Side-chain substitutions in an antibody against an acyl carrier protein

A helical histidine lies amid the site considered here, on an acyl carrier protein from Desulfosporinus-related bacteria of the genus Desulfosporosinus, with a proline, a tyrosine and several charged residues nearby. All structures and outcomes below, whether gains, losses or ties, are computational predictions, not measurements.

The target sequence is: MFNQVVAIITKYQDANLEKIHKDSHLIHDLSLNSLEIVEMVCDLEESFGIEIPDAHISQFKTIGDILEYLDQRTHQQVLS

The starting antibody Fv is: VH: QVQLQQSGPELVRPGASVKMSCKASGYTFTSKAIHWVKQRPGQALEWIGMIDPDDGETTLNQKFRGKATLNVDKSSNTAYMQLSSLTSEDSAVYYCARLDFPPAYWGQGTTLTVSS VL: DIQMTQSPASLSASVGETVTITCRASENIRIDLTWYQQKQGKSPQLLVYNANRLAEGVPSRFSGSGSGTQFSLKINSLQPEDFGGYFCQHDYSLPFTFGGGTKLEVK

A model of the two together, with the target as the first chain:
């Protein structure tokens, strides 16, 4: 999953690869602007076959936030 | 462990203002939005709004514009909500919460009583 | 705003029974439905997120189902600690809104 997310992000940023890890901040570390974040989210939706409501986008501060979100939204229900 | 510790109960008169606090611990304060929720007995909970502690940006429910003001103090890991022009309709329990996708974390609540 | 209509408003049941609580959204909210438990005088506690995913530490007798506009919380084989309040919330769009709640009482 991490590699899929990074591949999508590098469409919008000529990545400094040393800055790309779970704690990398989309704005402060990767210099994405609001438009690029929205477009990145559209690519995530298409790649993972999900819908990401606009109300959820503001929660995405780091790559780790995106990974955690995608894990919960794309994985099967955790059975007890 | 994530904890949201809210300020104690408030008893205030109509027309006054009140400021309540929500101190966060157990995580990086600037990494998650703080949400505020109102609960009156016998009524559905109401989302008041949220604040991004990183830049102070707020989003308010239209119903609370002019009523609620949200702030943060990064140095103390504390979020604040001020309620103005208090009436009996403002008597409620107020929660701060992290409503990020999951887990959800809620403070213990602050009881506000507006009484003449 | 999206309205959440929760039913029943109150429910009496005995230990060991199975109960179902429902929420209807006025608009399609996909799977963005959360269930909370709230004991009197206490903060809400997360039970289910994304309509059907159990939160960490929640017993398997709880289950959520539904998508779109119709959602259910089912509690199999009620235990004494299960009595209390339950409510749903959507986070599909702003503002977030909540169901009116269900008070589950011992018969």
């Amino acid at each position: 999953m991490f590699n899929q997310v990074v591949a999508i992000i590098t469409k919008y940023q000529d990545a400094n690869l040393e800055k790309i890890h779970k704690d990398s901040h989309l704005i402060h570390d990767l210099s994405l602007n609001s438009l690029e974040i929205v477009e990145m989210v559209c690519d995530l939706e298409e790649s993972f076959g999900i819908e990401i409501p606009d109300a959820h986008i503001s929660q995405f501060k780091t790559i780790g936030d995106i990974l955690e979100y995608l894990d919960q939204r794309t994985h099967q229900q955790v059975l007890s | 462990q994530v904890q949201l510790q809210q300020s104690g109960p408030e008893l205030v008169r109509p027309g006054a203002s009140v400021k309540m606090s929500c101190k966060a611990s157990g995580y990086t304060f600037t990494s998650k939005a703080i949400h505020w929720v109102k609960q009156r007995p016998g009524q559905a909970l109401e989302w008041i709004g949220m604040i991004d502690p990183d830049d102070g940006e707020t989003t308010l429910n239209q119903k609370f514009r002019g009523k609620a003001t949200l702030n943060v103090d990064k140095s103390s890991n504390t979020a604040y909500m001020q309620l103005s022009s208090l009436t009996s309709e403002d008597s409620a329990v107020y929660y701060c919460a992290r409503l990020d996708f999951p887990p959800a974390y809620w403070g213990q609540g602050t009881t506000l009583t507006v009484s003449s | 705003d999206i309205q959440m209509t929760q039913s029943p408003a109150s429910l009496s049941a005995s230990v060991g029974e199975t109960v179902t609580i429902t929420c209807r959204a006025s608009e399609n909210i996909r799977i963005d439905l959360t269930w909370y438990q709230q004991k009197q005088g206490k903060s809400p506690q997360l039970l289910v997120y994304n309509a059907n995913r159990l939160a960490e530490g929640v017993p398997s007798r709880f289950s959520g189902s539904g998508s779109g506009t119709q959602f259910s919380l089912k509690i199999n084989s009620l235990q004494p600690e299960d009595f209390g309040g339950y409510f749903c919330q959507h986070d599909y769009s702003l503002p977030f809104t909540f169901g009116g709640g269900t008070k589950l009482e011992v018969k």

Numbering is sequential along each chain. Antibody residues carry the prefix VH or VL, and unprefixed residues belong to the target. Each candidate is compared with the template, the best design so far, which initially is the starting Fv.

The first candidate carries VH F101Y, in CDR-H3, where the phenylalanine rests against Y69. It ranks far worse. No reliable bound arrangement emerges, so the contacts cannot explain why an added hydroxyl costs so much.

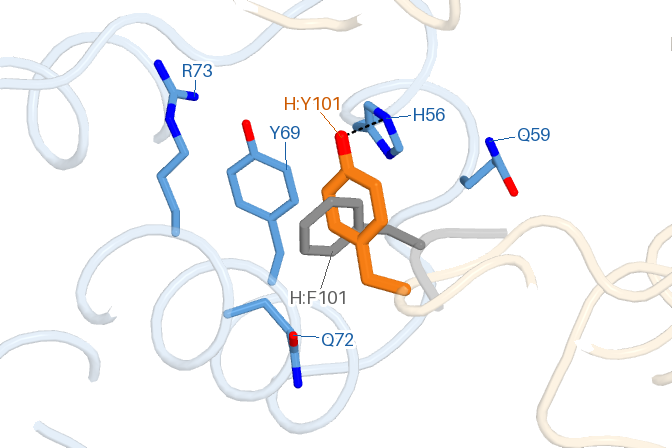
VH F101Y near H56, Y69 and R73, with the old side chain gray, the new one orange and target residues blue. Here and below, any dashes link polar atoms that lie close in one sampled model; the description keeps to bonds found in a majority of the models.

In CDR-L3, VL Y92N and VL L94N replace a tyrosine that hydrogen-bonds to E51 and covers P53, and a leucine lying against A55. The ranking is essentially unchanged. Both asparagines only graze the target, suggesting that the original contacts contribute little.

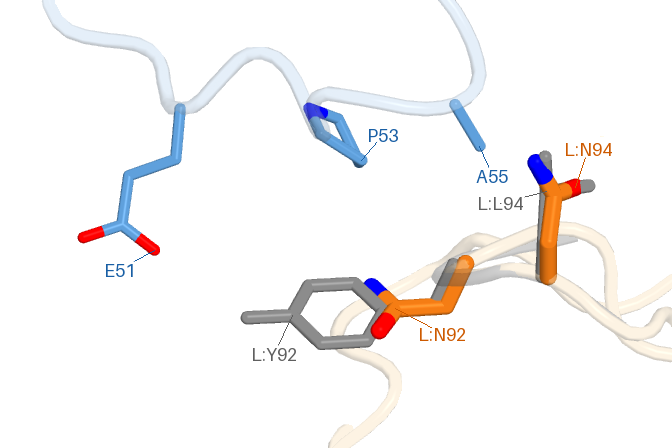
VL Y92N and VL L94N beside E51, P53 and A55.

VH F101Y is next combined with VL D32F and VL L94W, at positions that respectively touch Y69, form a salt bridge with R73 and touch A55. The calculation favors this candidate, which becomes the template. VH Y101 and VL W94 keep their predecessors' partners, while VL F32, in CDR-L1, spreads across P53, H56 and R73. A ring may suit that surface better than a carboxylate, although the three contributions cannot be separated.

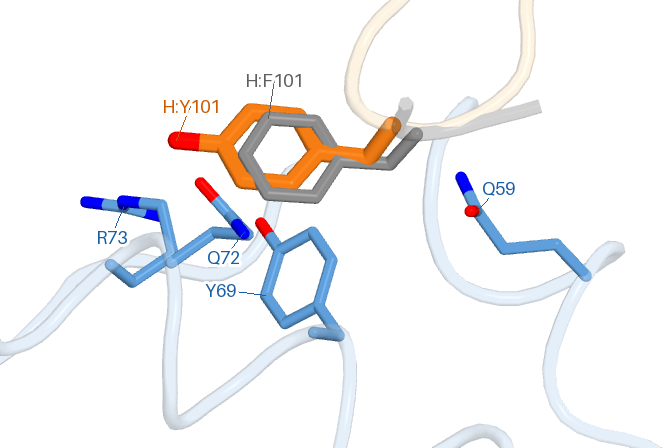
VH F101Y among Q59, Y69, Q72 and R73.

VH D52G removes a CDR-H2 salt bridge to K61, and the accompanying VL F32D withdraws the ring from P53, H56 and R73. A much weaker binder is expected. The complex cannot be modelled with confidence, and either loss could be responsible.

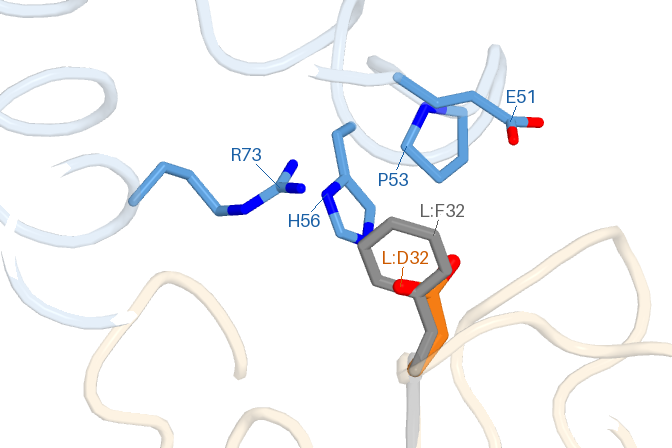
VL F32D, overlaid on the earlier design's pose, near P53, H56 and R73.

VH A33F enlarges a CDR-H1 residue that has no steady contact, while VL R53N shortens a CDR-L2 arginine that touches H75 and hydrogen-bonds to the Q72 backbone. The pair is predicted to boost binding and is carried forward. VH F33 settles against Q59 and K61, and hydrogen bonds appear from VH H35 to Q59 and from the VH T30 backbone to K61. Since VL N53 scarcely reaches the target, filling the space beside Q59 is the likelier, though unisolated, cause.

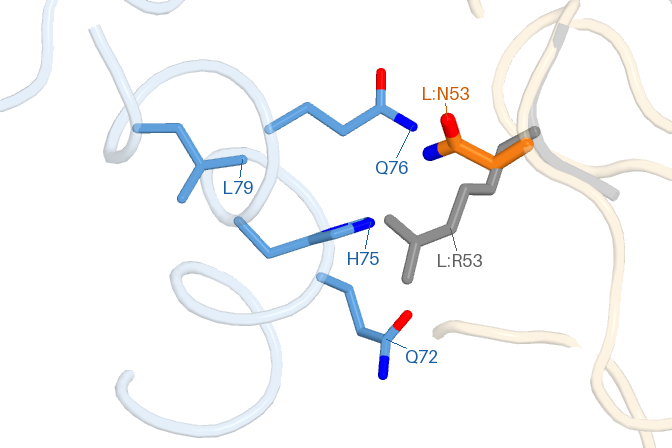
VL R53N near Q72 and H75.

Another candidate joins VH P102S, at a proline resting on Q72, with VL F32V, at the ring spanning P53, H56 and R73. It is strongly disfavored. The serine only skims E68 and Q72, and the valine retains H56 alone. New contacts from VH M50 and VH Y101 apparently cannot compensate for the lost coverage.

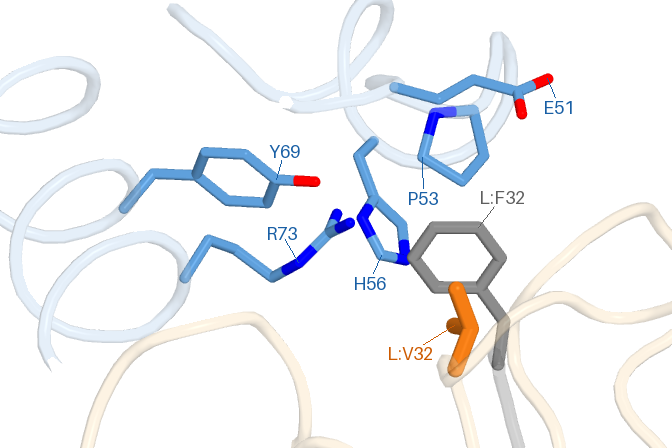
VL F32V near P53, H56 and R73.

VH S31G and VL S93D alter serines in slight contact with the target, the former near K61 and D65 and the latter near A55. With them comes VL D91Q, at an aspartate that lies against H56 and shares a backbone hydrogen bond with it. The candidate ranks worse. The peripheral contacts remain slight, and VL Q91 keeps the hydrogen bond but loses the close fit to H56, which may account for the decline.

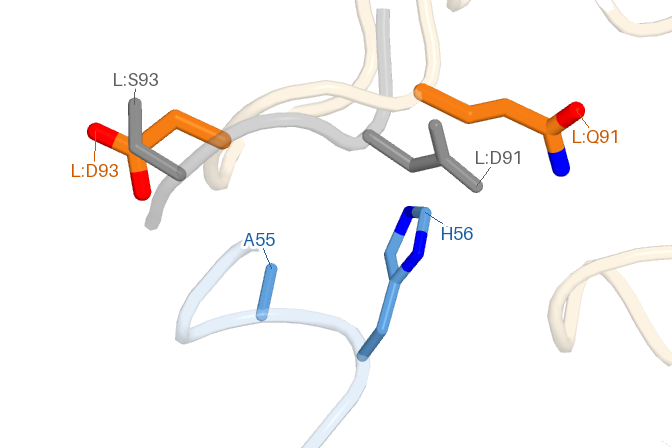
VL D91Q and VL S93D beside A55 and H56.

VH D54T, VH Y101T and VL F32L are then made together. The aspartate brushes H25, H28 and K61, the tyrosine contacts H56, Y69 and Q59, and the phenylalanine covers P53, H56 and R73. Predicted binding diminishes sharply. No dependable pose is found, plausibly because both rings flanking H56 are gone.

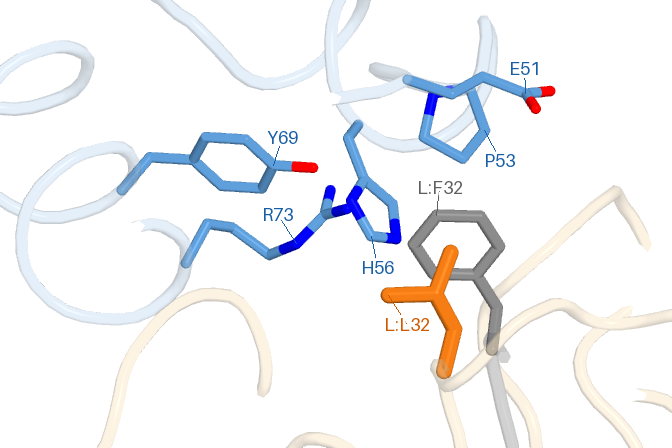
VL F32L near P53, H56, Y69 and R73.

VL F32G, on its own, deletes the side chain that meets P53, H56 and R73. This design ranks far below the template. Its placement on the target is uncertain, and the single substitution implies that the interface depends on this ring, although glycine may also loosen the loop.

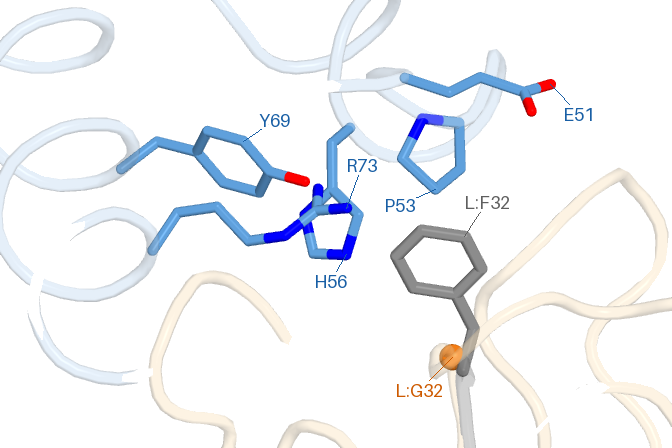
VL F32G near P53, H56 and R73.

VL Y92S trims the tyrosine lying over P53. The calculation registers no real difference. The serine lightly touches P53, D54 and A55, and VH Y101 gains a hydrogen bond to the A55 backbone. As with asparagine earlier, a small polar residue seems sufficient here.

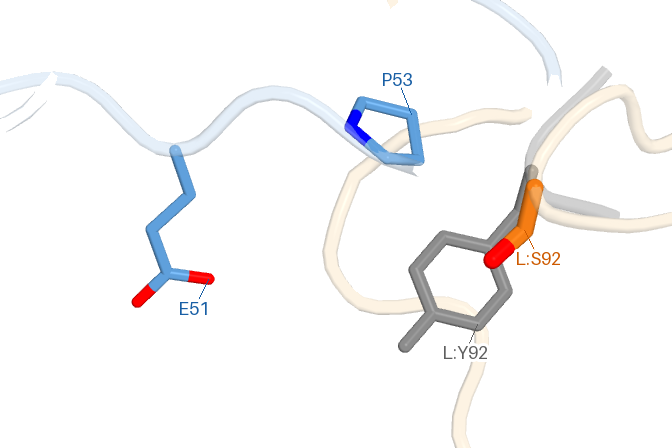
VL Y92S beside E51 and P53.

VH F33W enlarges the ring set against Q59 and K61. Binding is expected to stay about the same, and the template keeps phenylalanine. Tryptophan still covers Q59 and hydrogen-bonds to its backbone but gives up K61, in what looks like an even exchange.

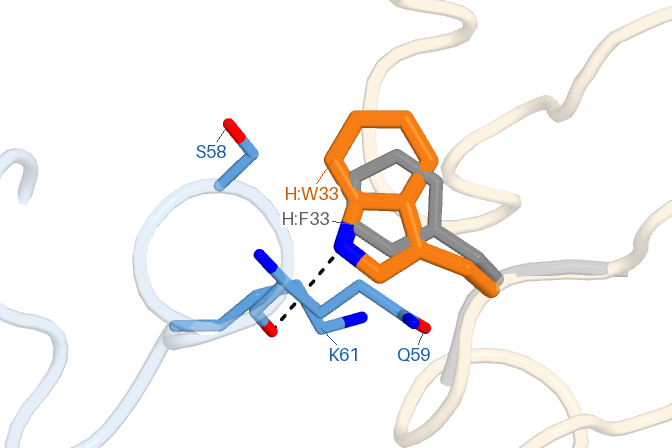
VH F33W beside S58, Q59 and K61.

With VL N53I, a hydrophobic residue replaces an asparagine that only brushes Q72 and H75. The two designs rank alike. Isoleucine makes no lasting contact, consistent with a position at the margin of the interface.

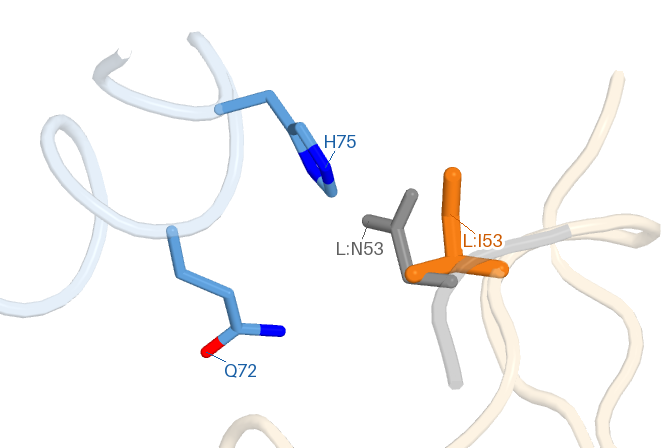
VL N53I near Q72 and H75.

VH D54P places proline where aspartate skims H25, H28 and K61, while VH P102T removes the proline against Q72. The calculation heavily disfavors the pair. It yields no trustworthy complex, and because proline restricts the backbone, either substitution could reshape its loop.

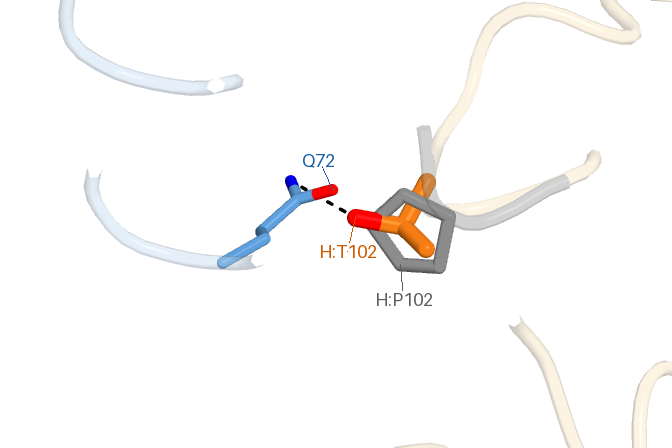
VH P102T beside Q72.

VH P103R changes the adjacent CDR-H3 proline, which has no steady partner on the target. This candidate is expected to be a stronger binder and becomes the template. The arginine forms a salt bridge with E68, so the gain probably comes from a long, positive side chain reaching this acidic helix face.

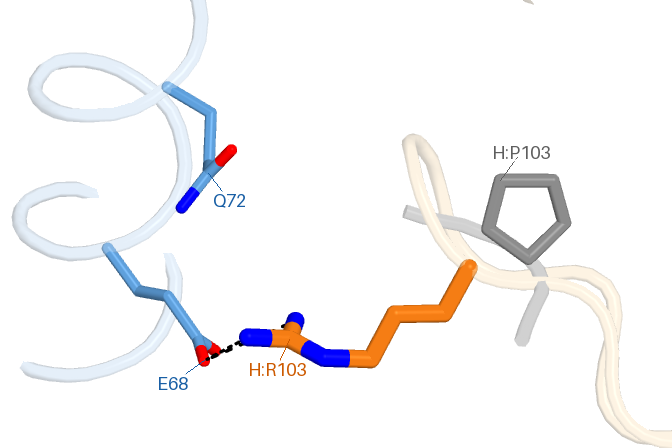
VH P103R near E68 and Q72.

VH K32F replaces a lysine that forms salt bridges with D65 and E68, and VL D91S shortens the aspartate fitted and hydrogen-bonded to H56. The result ranks much worse. Serine preserves the hydrogen bonds without the close fit, and phenylalanine merely grazes K61 and D65. The lost charge pairing is a likely cause, though both substitutions may contribute.

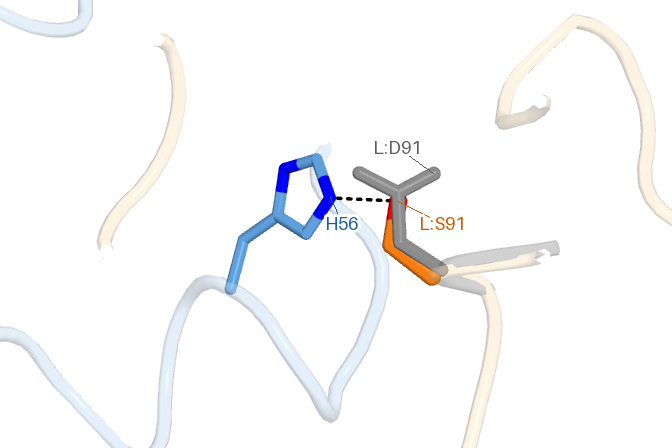
VL D91S beside H56.

VH L99S, VH Y101V and VL S93I alter, respectively, a leucine with a backbone hydrogen bond to Q59, the tyrosine against H56, Y69 and R73, and a serine just reaching A55. Together they are predicted to diminish binding. VH S99 still bonds to Q59, and VL I93 remains peripheral. VH V101 keeps Y69 and gains a backbone hydrogen bond to Q72 but leaves H56 and R73, while the bridge from VH R103 to E68 disappears. These losses may explain the decline.

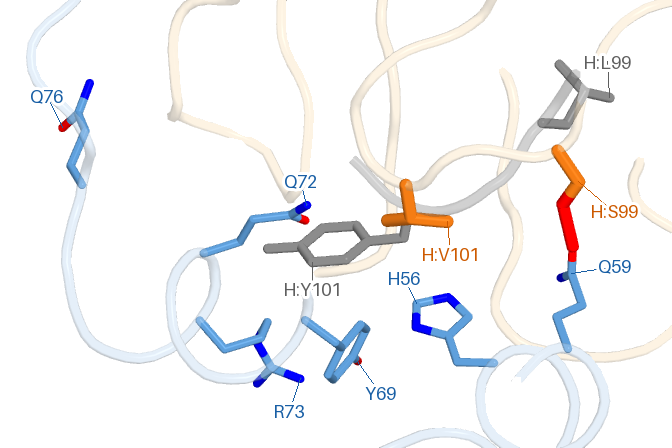
VH Y101V and VH L99S near H56, Q59, Y69 and R73.

VH T30I changes a threonine whose backbone hydrogen-bonds to K61. The calculation is indifferent to it. The bond persists with isoleucine, presumably because it does not involve the side chain.

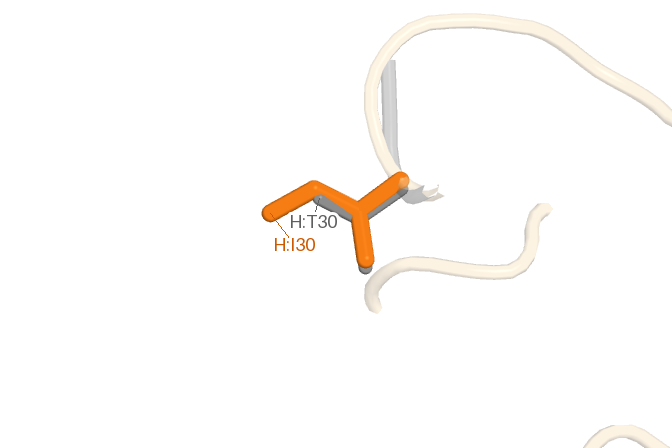
VH T30I, with no target residue close enough to be drawn.

VH Y101F, VH R103G and VL W94L act on the tyrosine against H56, Y69 and R73, the arginine paired with E68, and a tryptophan that covers A55 and S58 and hydrogen-bonds to the latter. A far weaker binder is predicted. VH F101 now meets H56 and Q59, glycine makes no steady contact, and leucine retains only A55. Losses at three parts of the site probably add up.

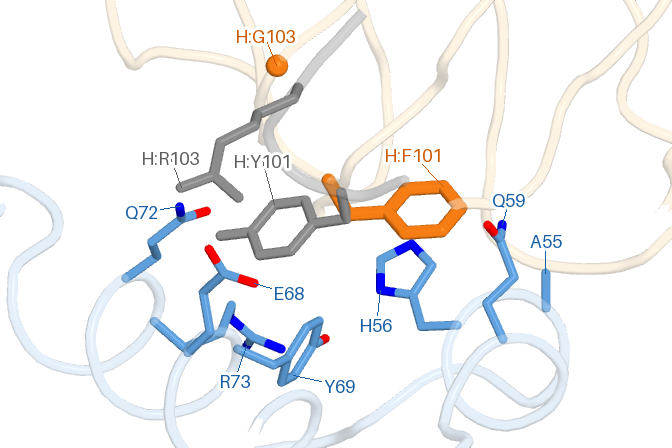
VH Y101F and VH R103G near H56, Q59, E68 and Y69.

The best design overall carries VH A33F, VH F101Y and VH P103R with VL D32F, VL R53N and VL L94W. It ranks far better than the starting Fv, and its interface is predicted with moderate confidence.

Its sequence is: VH: QVQLQQSGPELVRPGASVKMSCKASGYTFTSKFIHWVKQRPGQALEWIGMIDPDDGETTLNQKFRGKATLNVDKSSNTAYMQLSSLTSEDSAVYYCARLDYPRAYWGQGTTLTVSS VL: DIQMTQSPASLSASVGETVTITCRASENIRIFLTWYQQKQGKSPQLLVYNANNLAEGVPSRFSGSGSGTQFSLKINSLQPEDFGGYFCQHDYSWPFTFGGGTKLEVK

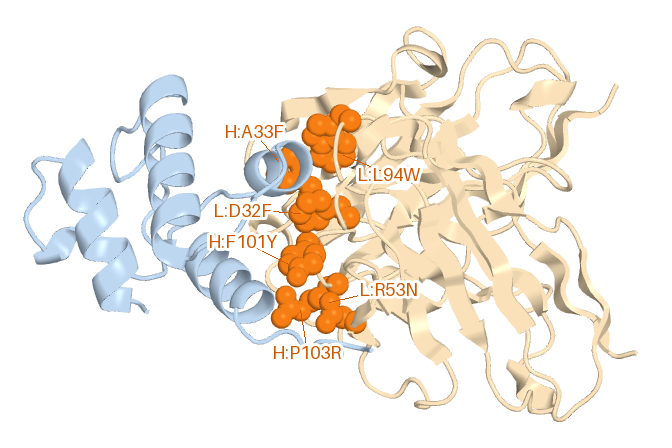
The final complex, with the target pale blue, the antibody pale orange and side chains that differ from the start shown as orange spheres.

The predictions favor a binder that surrounds H56 with aromatic rings and meets the target's charged residues with opposite charges. The clearest single-substitution evidence supports phenylalanine at VL 32, across P53, H56 and R73, and arginine at VH 103, opposite E68. Phenylalanine or tryptophan at VH 33 serves to cover Q59. Tyrosine at VH 101 and tryptophan at VL 94 belong to the favored combination, although that tyrosine is strongly disfavored when introduced alone into the starting Fv.

Evidence from combined substitutions also supports keeping VH K32 against D65 and E68, VH D52 against K61, VH P102 against Q72 and VL D91 against H56. VH 30, VL 53 and VL 92 tolerate the replacements tried, without predicted benefit. The calculations argue against trading the central rings for smaller side chains, removing the salt bridges to K61, D65 and E68, or counting on an extra hydrogen bond to replace a close fit.